Replacements in a minibinder designed against African swine fever virus protein MGF 100-2L

The target is protein MGF 100-2L of African swine fever virus.

Target sequence: MGNKESKYLEMCSEEAWLNIPNIFKCIFIRKLFYNKWLKYQEKKLKKSLKLLSFYHPKKDFVGIRDMLHMAPGGSYFITDNITEEFLMLVVKHPEDGSAEFTKLCLKGSCIVIDGYYYDTLHIFLSETPDIYKYPLIRYDR

Starting binder sequence: MKPYLTLQELFSPADLDGMEVLAVEPNPDVPGWSIVTLRDEDGFIVRVRMPAADGAQVLREAEAQ

All structures and effects on binding described here are computed predictions, presumably reasonable guesses, and none has been measured.

Each variant is compared with the template, the best design so far, which is initially the starting binder. The first makes the replacements E9->D and V48->R. Binder E9, in the first helix, lies against target F86 and forms a salt bridge with K103, close to the like-charged E85; binder V48, in the third strand, has no steady target contact. Predicted binding is greatly reduced. No reliable bound arrangement emerges, perhaps because arginine brings a charge onto a hydrophobic face of the strand, although the shorter acid may also contribute.

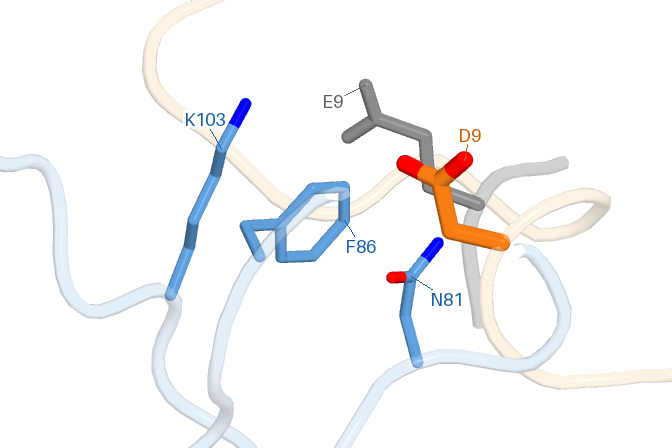
E9->D near target N81, F86 and K103, with the old side chain in gray, the new in orange and target residues in blue. Dashes in these pictures mark polar contacts in a single prediction; the description keeps to bonds found in a majority of the models.

Another variant combines S12->T and F44->Y. Binder loop residue S12 grazes target I82, while F44, in the third strand, rests on target F61, R65, L68 and A99. The pair is predicted to be beneficial and enters the template. T12 remains peripheral, and Y44 keeps these contacts except L68. Tyrosine may suit this partly polar site, but neither replacement is tested alone.

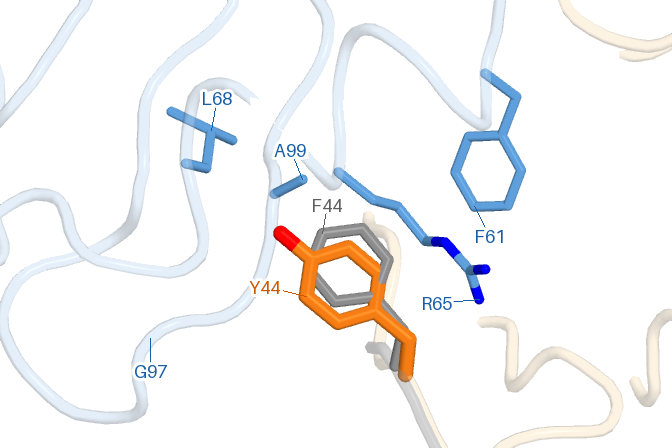
F44->Y beside target F61, R65, L68, G97 and A99.

M1->Y, E9->T, F11->E and T12->S are introduced together. Binder M1 touches target K103; E9 contacts target N81, F86 and K103; loop residue F11 lies on target F61; and T12 skims target I82. The set is predicted to be strongly deleterious. The binder cannot be placed with confidence. Putting a carboxylate against an aromatic surface and removing the E9 salt bridge are both plausible causes.

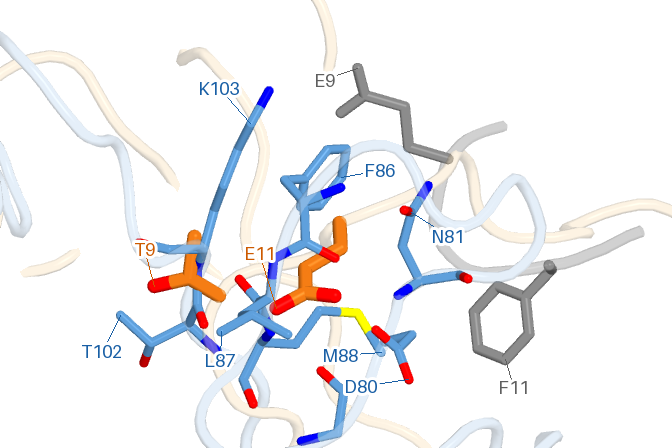
E9->T and F11->E, overlaid on the template pose, near target N81, F86, M88 and K103.

The next variant carries M1->L, W33->Y, Y44->L and R49->N. Binder M1 touches target K103, W33 in the second strand lies against target D114, and Y44 covers target F61, R65 and A99. Binder R49, in the third strand, forms salt bridges with target E100 and D114 and a hydrogen bond to T102. Predicted binding is reduced. L1 and L44 retain their predecessors' partners, but Y33 disengages and N49 offers only a hydrogen bond to D114. Lost charge pairing probably accounts for part of the effect.

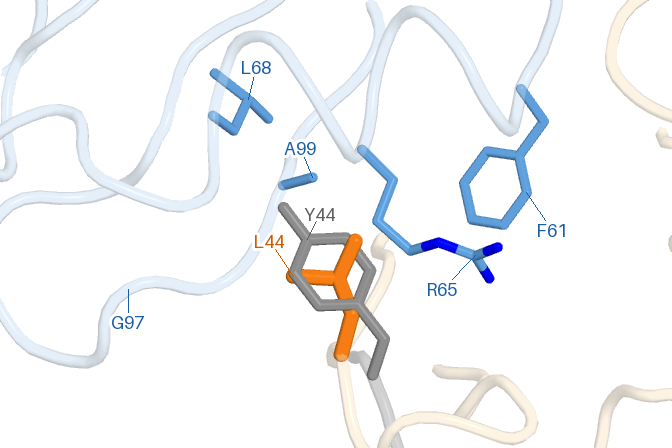
Y44->L beside target F61, R65, L68, G97 and A99.

L5->T is paired with V30->I. Binder L5, in the first helix, sits on target F86, M88 and F101, and loop residue V30 touches target D114. Together they are predicted to be deleterious. I30 additionally reaches target Y116, but T5 makes no steady contact, and binder K2 loses its backbone hydrogen bond to target K103. In this template, a small polar residue may leave the hydrophobic patch insufficiently covered.

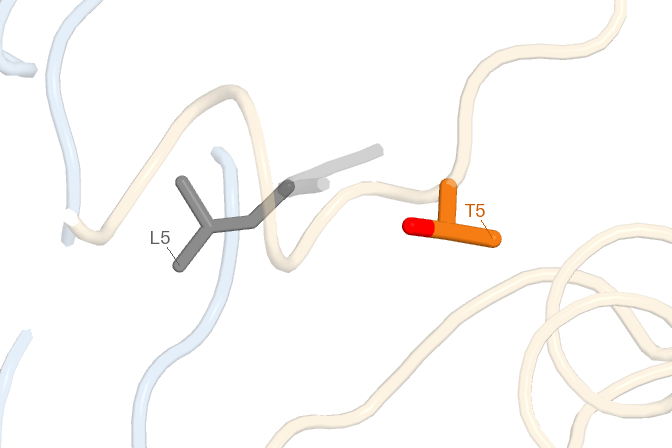
L5->T, with the old binder overlaid on the new pose and no target residue close enough to draw.

A further variant contains Y4->D, F11->Q, Y44->W and R47->K. Binder Y4 brushes target K103 and C105, while F11 and Y44 share target F61. Binder R47, in the third strand, forms a salt bridge with target D96, hydrogen-bonds to S98, lies along E100 and pairs its backbone with A99 and F101. The result is a large reduction in predicted binding, with no dependable model of the complex. Lysine preserves the charge but not arginine's hydrogen-bonding geometry, and glutamine is a poor partner for F61; either could matter.

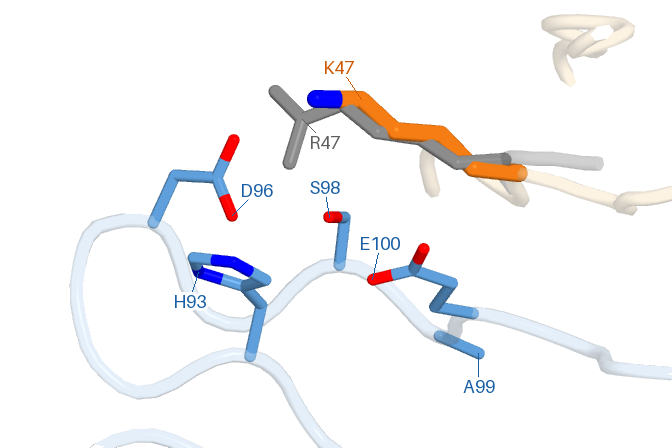
R47->K near target H93, D96, S98, A99 and E100.

W33->Y is then made alone, at the binder residue lying against target D114. It is predicted to be deleterious. Y33 has no steady target contact, suggesting that the smaller ring does not reach this target loop in the present template.

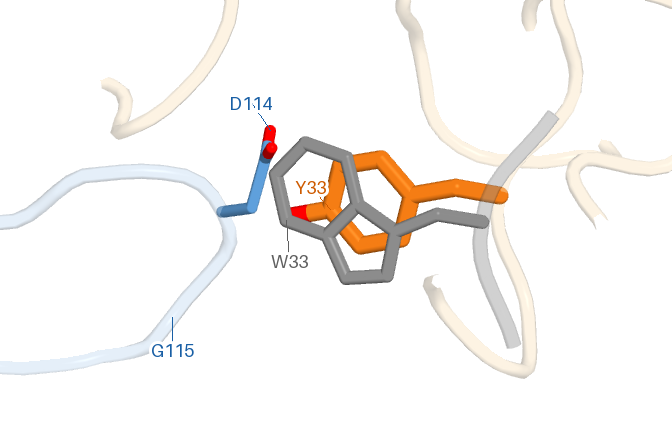
W33->Y beside target D114 and G115.

In L10->Y, the residue replaced belongs to the binder's first helix and touches target M88 and F101. Predicted binding is improved, and the variant becomes the template. Y10 keeps those partners and adds target F86. Elsewhere, binder E9 gains backbone pairing with target I82, F11 reaches target F101 and W33 reaches target G115, while L5 withdraws and the K2 hydrogen bond disappears. The larger ring appears to take over the hydrophobic patch from L5.

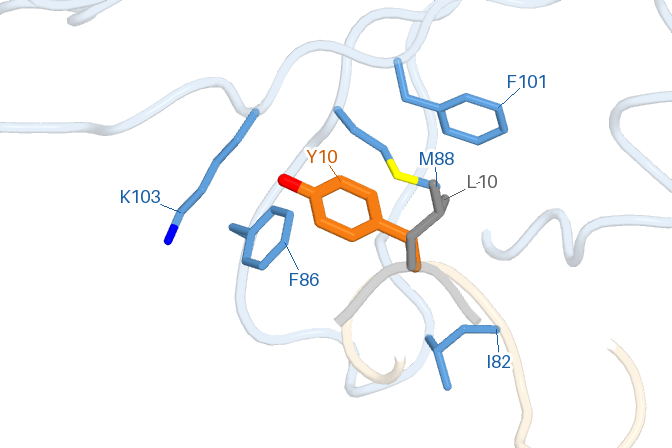
L10->Y among target I82, F86, M88, F101 and K103.

Q8->E, F11->K, Y44->F and R47->L form the next set. Binder Q8 grazes target I82, and F11 contacts target F61 and F101. Binder Y44 rests on target R65 and A99 and hydrogen-bonds to the G97 backbone, while R47 engages target D96 and S98. The combination is predicted to be highly deleterious and yields no trustworthy pose. It places a charge at a hydrophobic site and a hydrocarbon at a charged one, mismatches that probably outweigh the lost tyrosine hydroxyl.

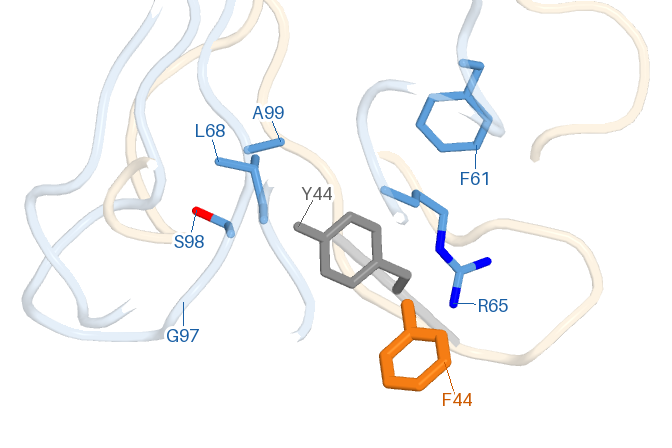
Y44->F, overlaid on the template pose, near target F61, R65, G97 and A99.

The single replacement R47->Q changes the binder side chain that bridges to target D96 and hydrogen-bonds to S98. Predicted binding falls sharply. Q47 preserves the backbone pairing with target A99 and F101 and the contact with E100, but loses D96 and S98, and binder Y10 slips off target F101. Strand pairing alone seems unable to compensate for the arginine's polar interactions.

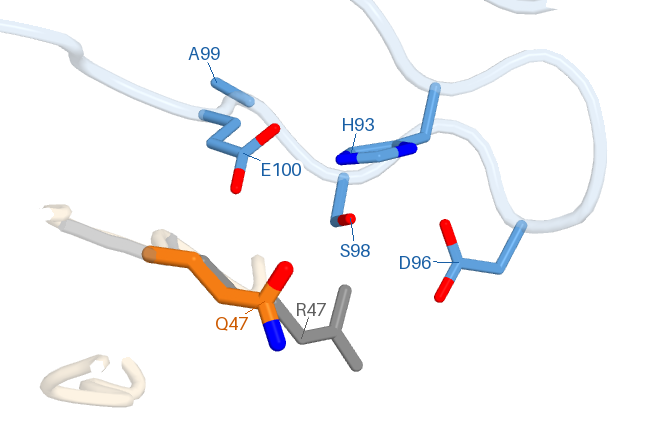
R47->Q near target H93, D96, S98, A99 and E100.

R47->H alters the same binder partner of target D96 and S98. It is predicted to be deleterious, though less so than glutamine. The same interactions are lost, consistent with a need for a long, positively charged side chain. New contacts of binder W33, Y44 and R49 with target C105, S98 and T102, respectively, may soften the effect.

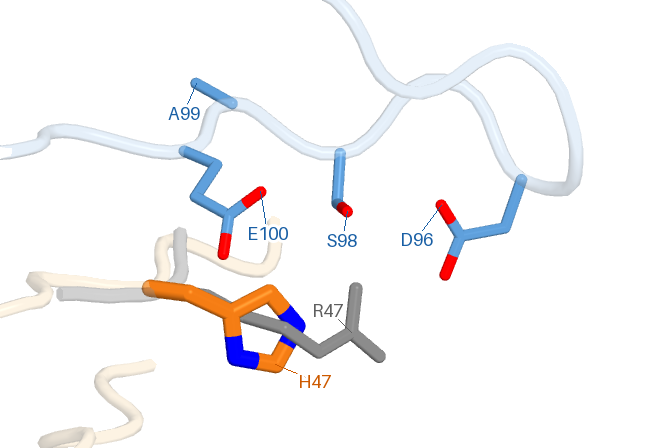
R47->H near target D96, S98, A99 and E100.

T12->S, N27->D, W33->Y and Y44->K are tested together. Binder T12 and N27 lightly touch target I82 and D114, respectively; W33 lies on target D114 and G115; and Y44 contacts target R65, G97 and A99. Predicted binding is much reduced, and the binder's placement is uncertain. Repulsion is a possible explanation, since K44 would lie near target R65 and D27 near target D114.

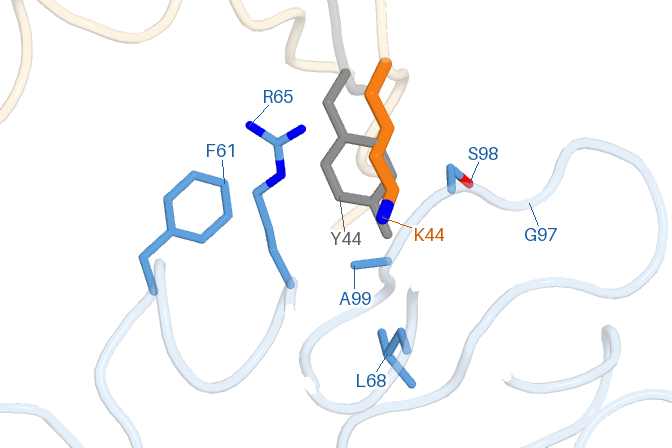
Y44->K, overlaid on the template pose, near target F61, R65, G97 and A99.

Another variant comprises L5->P, W33->Y, E41->D and D54->E. Of the original binder residues, only W33 now contacts the target steadily, at D114 and G115. This set is predicted to be beneficial, and all four replacements pass into the template. Y33 keeps both contacts and adds a hydrogen bond to the G115 backbone, while the others remain off the interface. Since W33->Y alone was predicted to be deleterious earlier, its value seems to depend on context, perhaps on the repositioning that accompanied Y10. The gain cannot be assigned to one replacement.

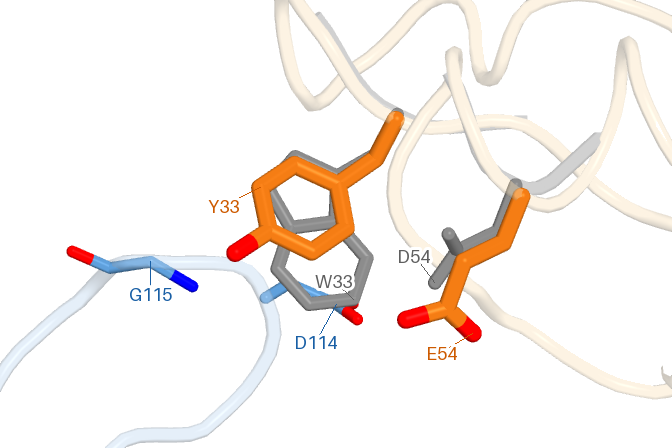
W33->Y and D54->E, with target D114 and G115.

F11->I is combined with D42->N. Binder F11 spans target F61 and F101, and loop residue D42 forms a salt bridge with target R65. A large reduction in binding is predicted. I11 retains F61 but not F101, and the neutral N42 only skims R65. Both diminished hydrophobic coverage and the missing salt bridge probably contribute.

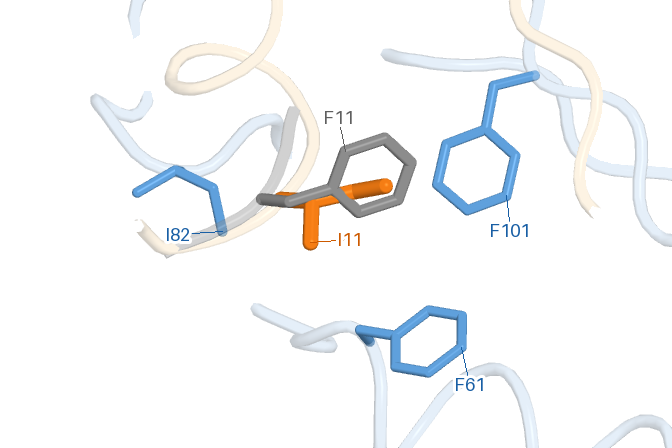
F11->I near target F61, I82 and F101.

Y44->H and R49->Q both fall in the binder's third strand. Y44 lies on target F61, R65 and A99; R49 forms salt bridges with target E100 and D114 and pairs its backbone with F101. The variant is predicted to be strongly deleterious, with no convincing bound pose. As with asparagine, a neutral amide at position 49 cannot balance the target's acids, and the more polar histidine may cover F61 less well.

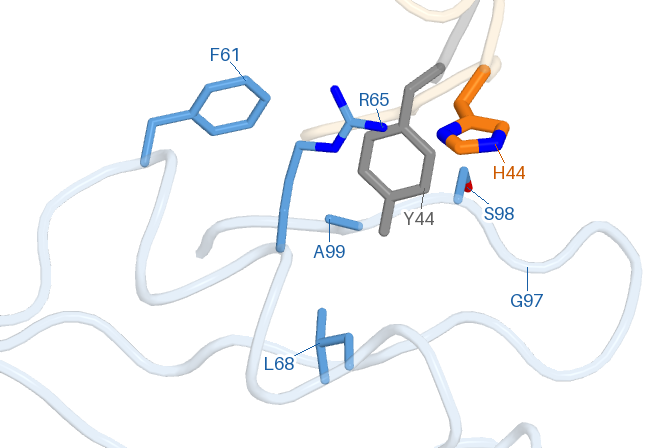
Y44->H, overlaid on the template pose, near target F61, R65, L68 and A99.

E9->K, F11->L, D29->S and D40->V are made together. Binder E9 touches target F86 near E85, with backbone bonds to N81 and I82, and F11 spans target F61 and F101. Binder D29 grazes target Y116, while D40 touches target F61 and bridges to R65. Predicted binding is reduced. K9 gains a salt bridge with E85, but L11 misses F101, V40 cannot pair with R65, and binder M19 leaves F61. These losses apparently prevail, even though binder D41 now bridges to R65.

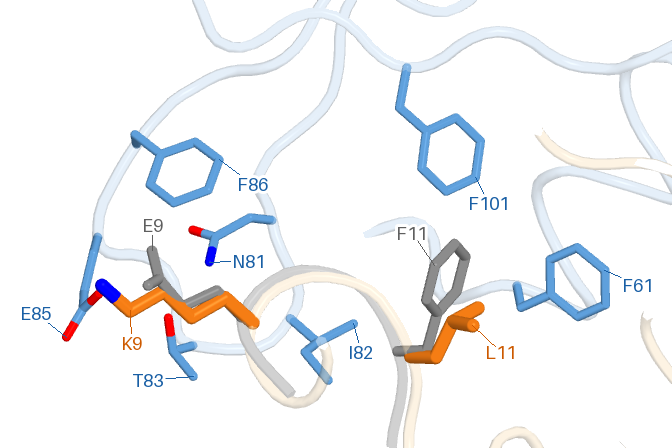
E9->K and F11->L near target F61, E85, F86 and F101.

M19->G changes a binder loop residue that rests on target F61. The replacement is predicted to be markedly deleterious. G19 makes no steady contact, and binder T12 settles against target I82 without offsetting the loss. Removing the side chain probably exposes part of F61 and may also loosen the loop.

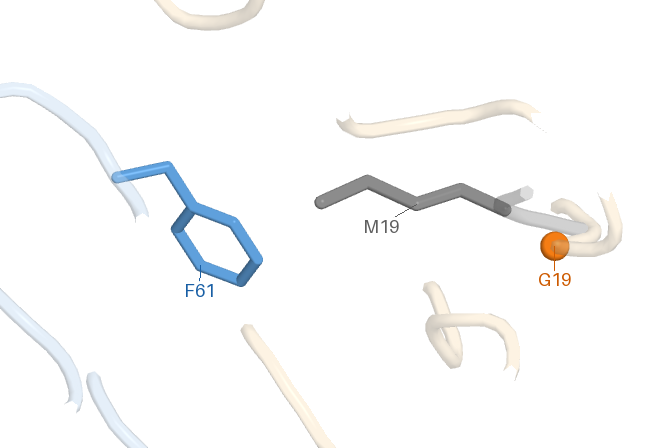
M19->G beside target F61.

P3->V and A52->S affect the binder's N-terminal loop and third helix, where neither residue steadily touches the target. Predicted binding is essentially unchanged, and the template is retained. The new residues also stay off the interface, which likely explains the neutral result.

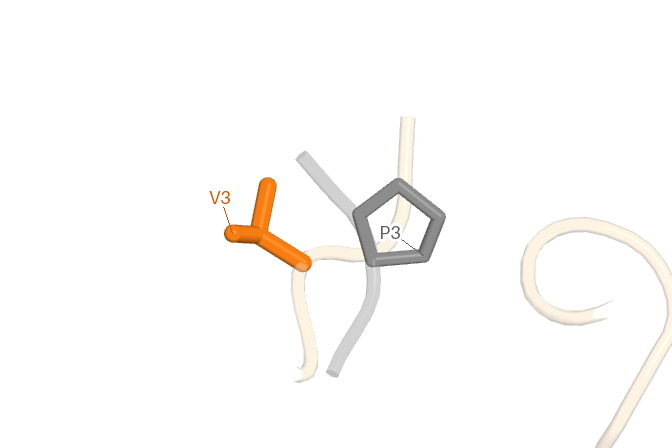
P3->V, with no target residue close enough to draw.

The best design overall carries L5->P, L10->Y, S12->T, W33->Y, E41->D, F44->Y and D54->E. Its predicted binding is greatly improved over the starting binder, and its interface is modelled with confidence.

Final binder sequence: MKPYPTLQEYFTPADLDGMEVLAVEPNPDVPGYSIVTLRDDDGYIVRVRMPAAEGAQVLREAEAQ

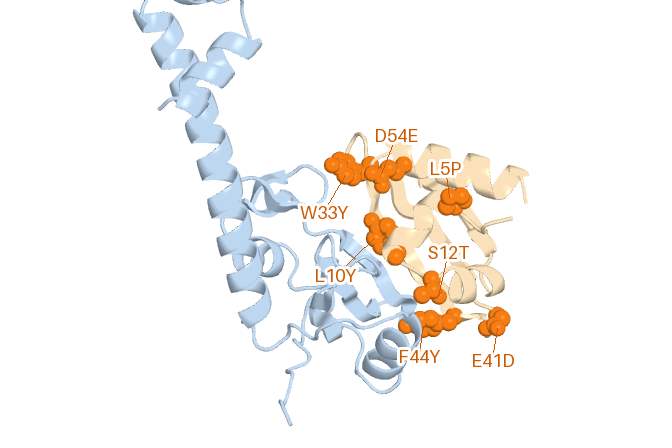
The final complex, with the target in pale blue, the binder in pale orange and side chains that differ from the start as orange spheres.

For this target, the predictions favor a binder strand that pairs with target A99 and F101 and presents arginines at positions 47 and 49, the former toward target D96 and S98 and the latter toward E100 and D114. They also favor broad hydrophobic coverage: binder Y10 on target F86 and M88, F11 and V46 across target F61 and F101, and M19 and Y44 around F61. Acids at binder positions 40 and 42 complement target R65, and Y33 can hydrogen-bond to the target G115 backbone in a suitable context. The predictions disfavor neutralizing R47 or stripping the side chain from M19. With less certainty, because these replacements occur only in combinations, they also disfavor polar or smaller residues at position 11, loss of charge at 40, 42 or 49, and positive charge at 44 or 48.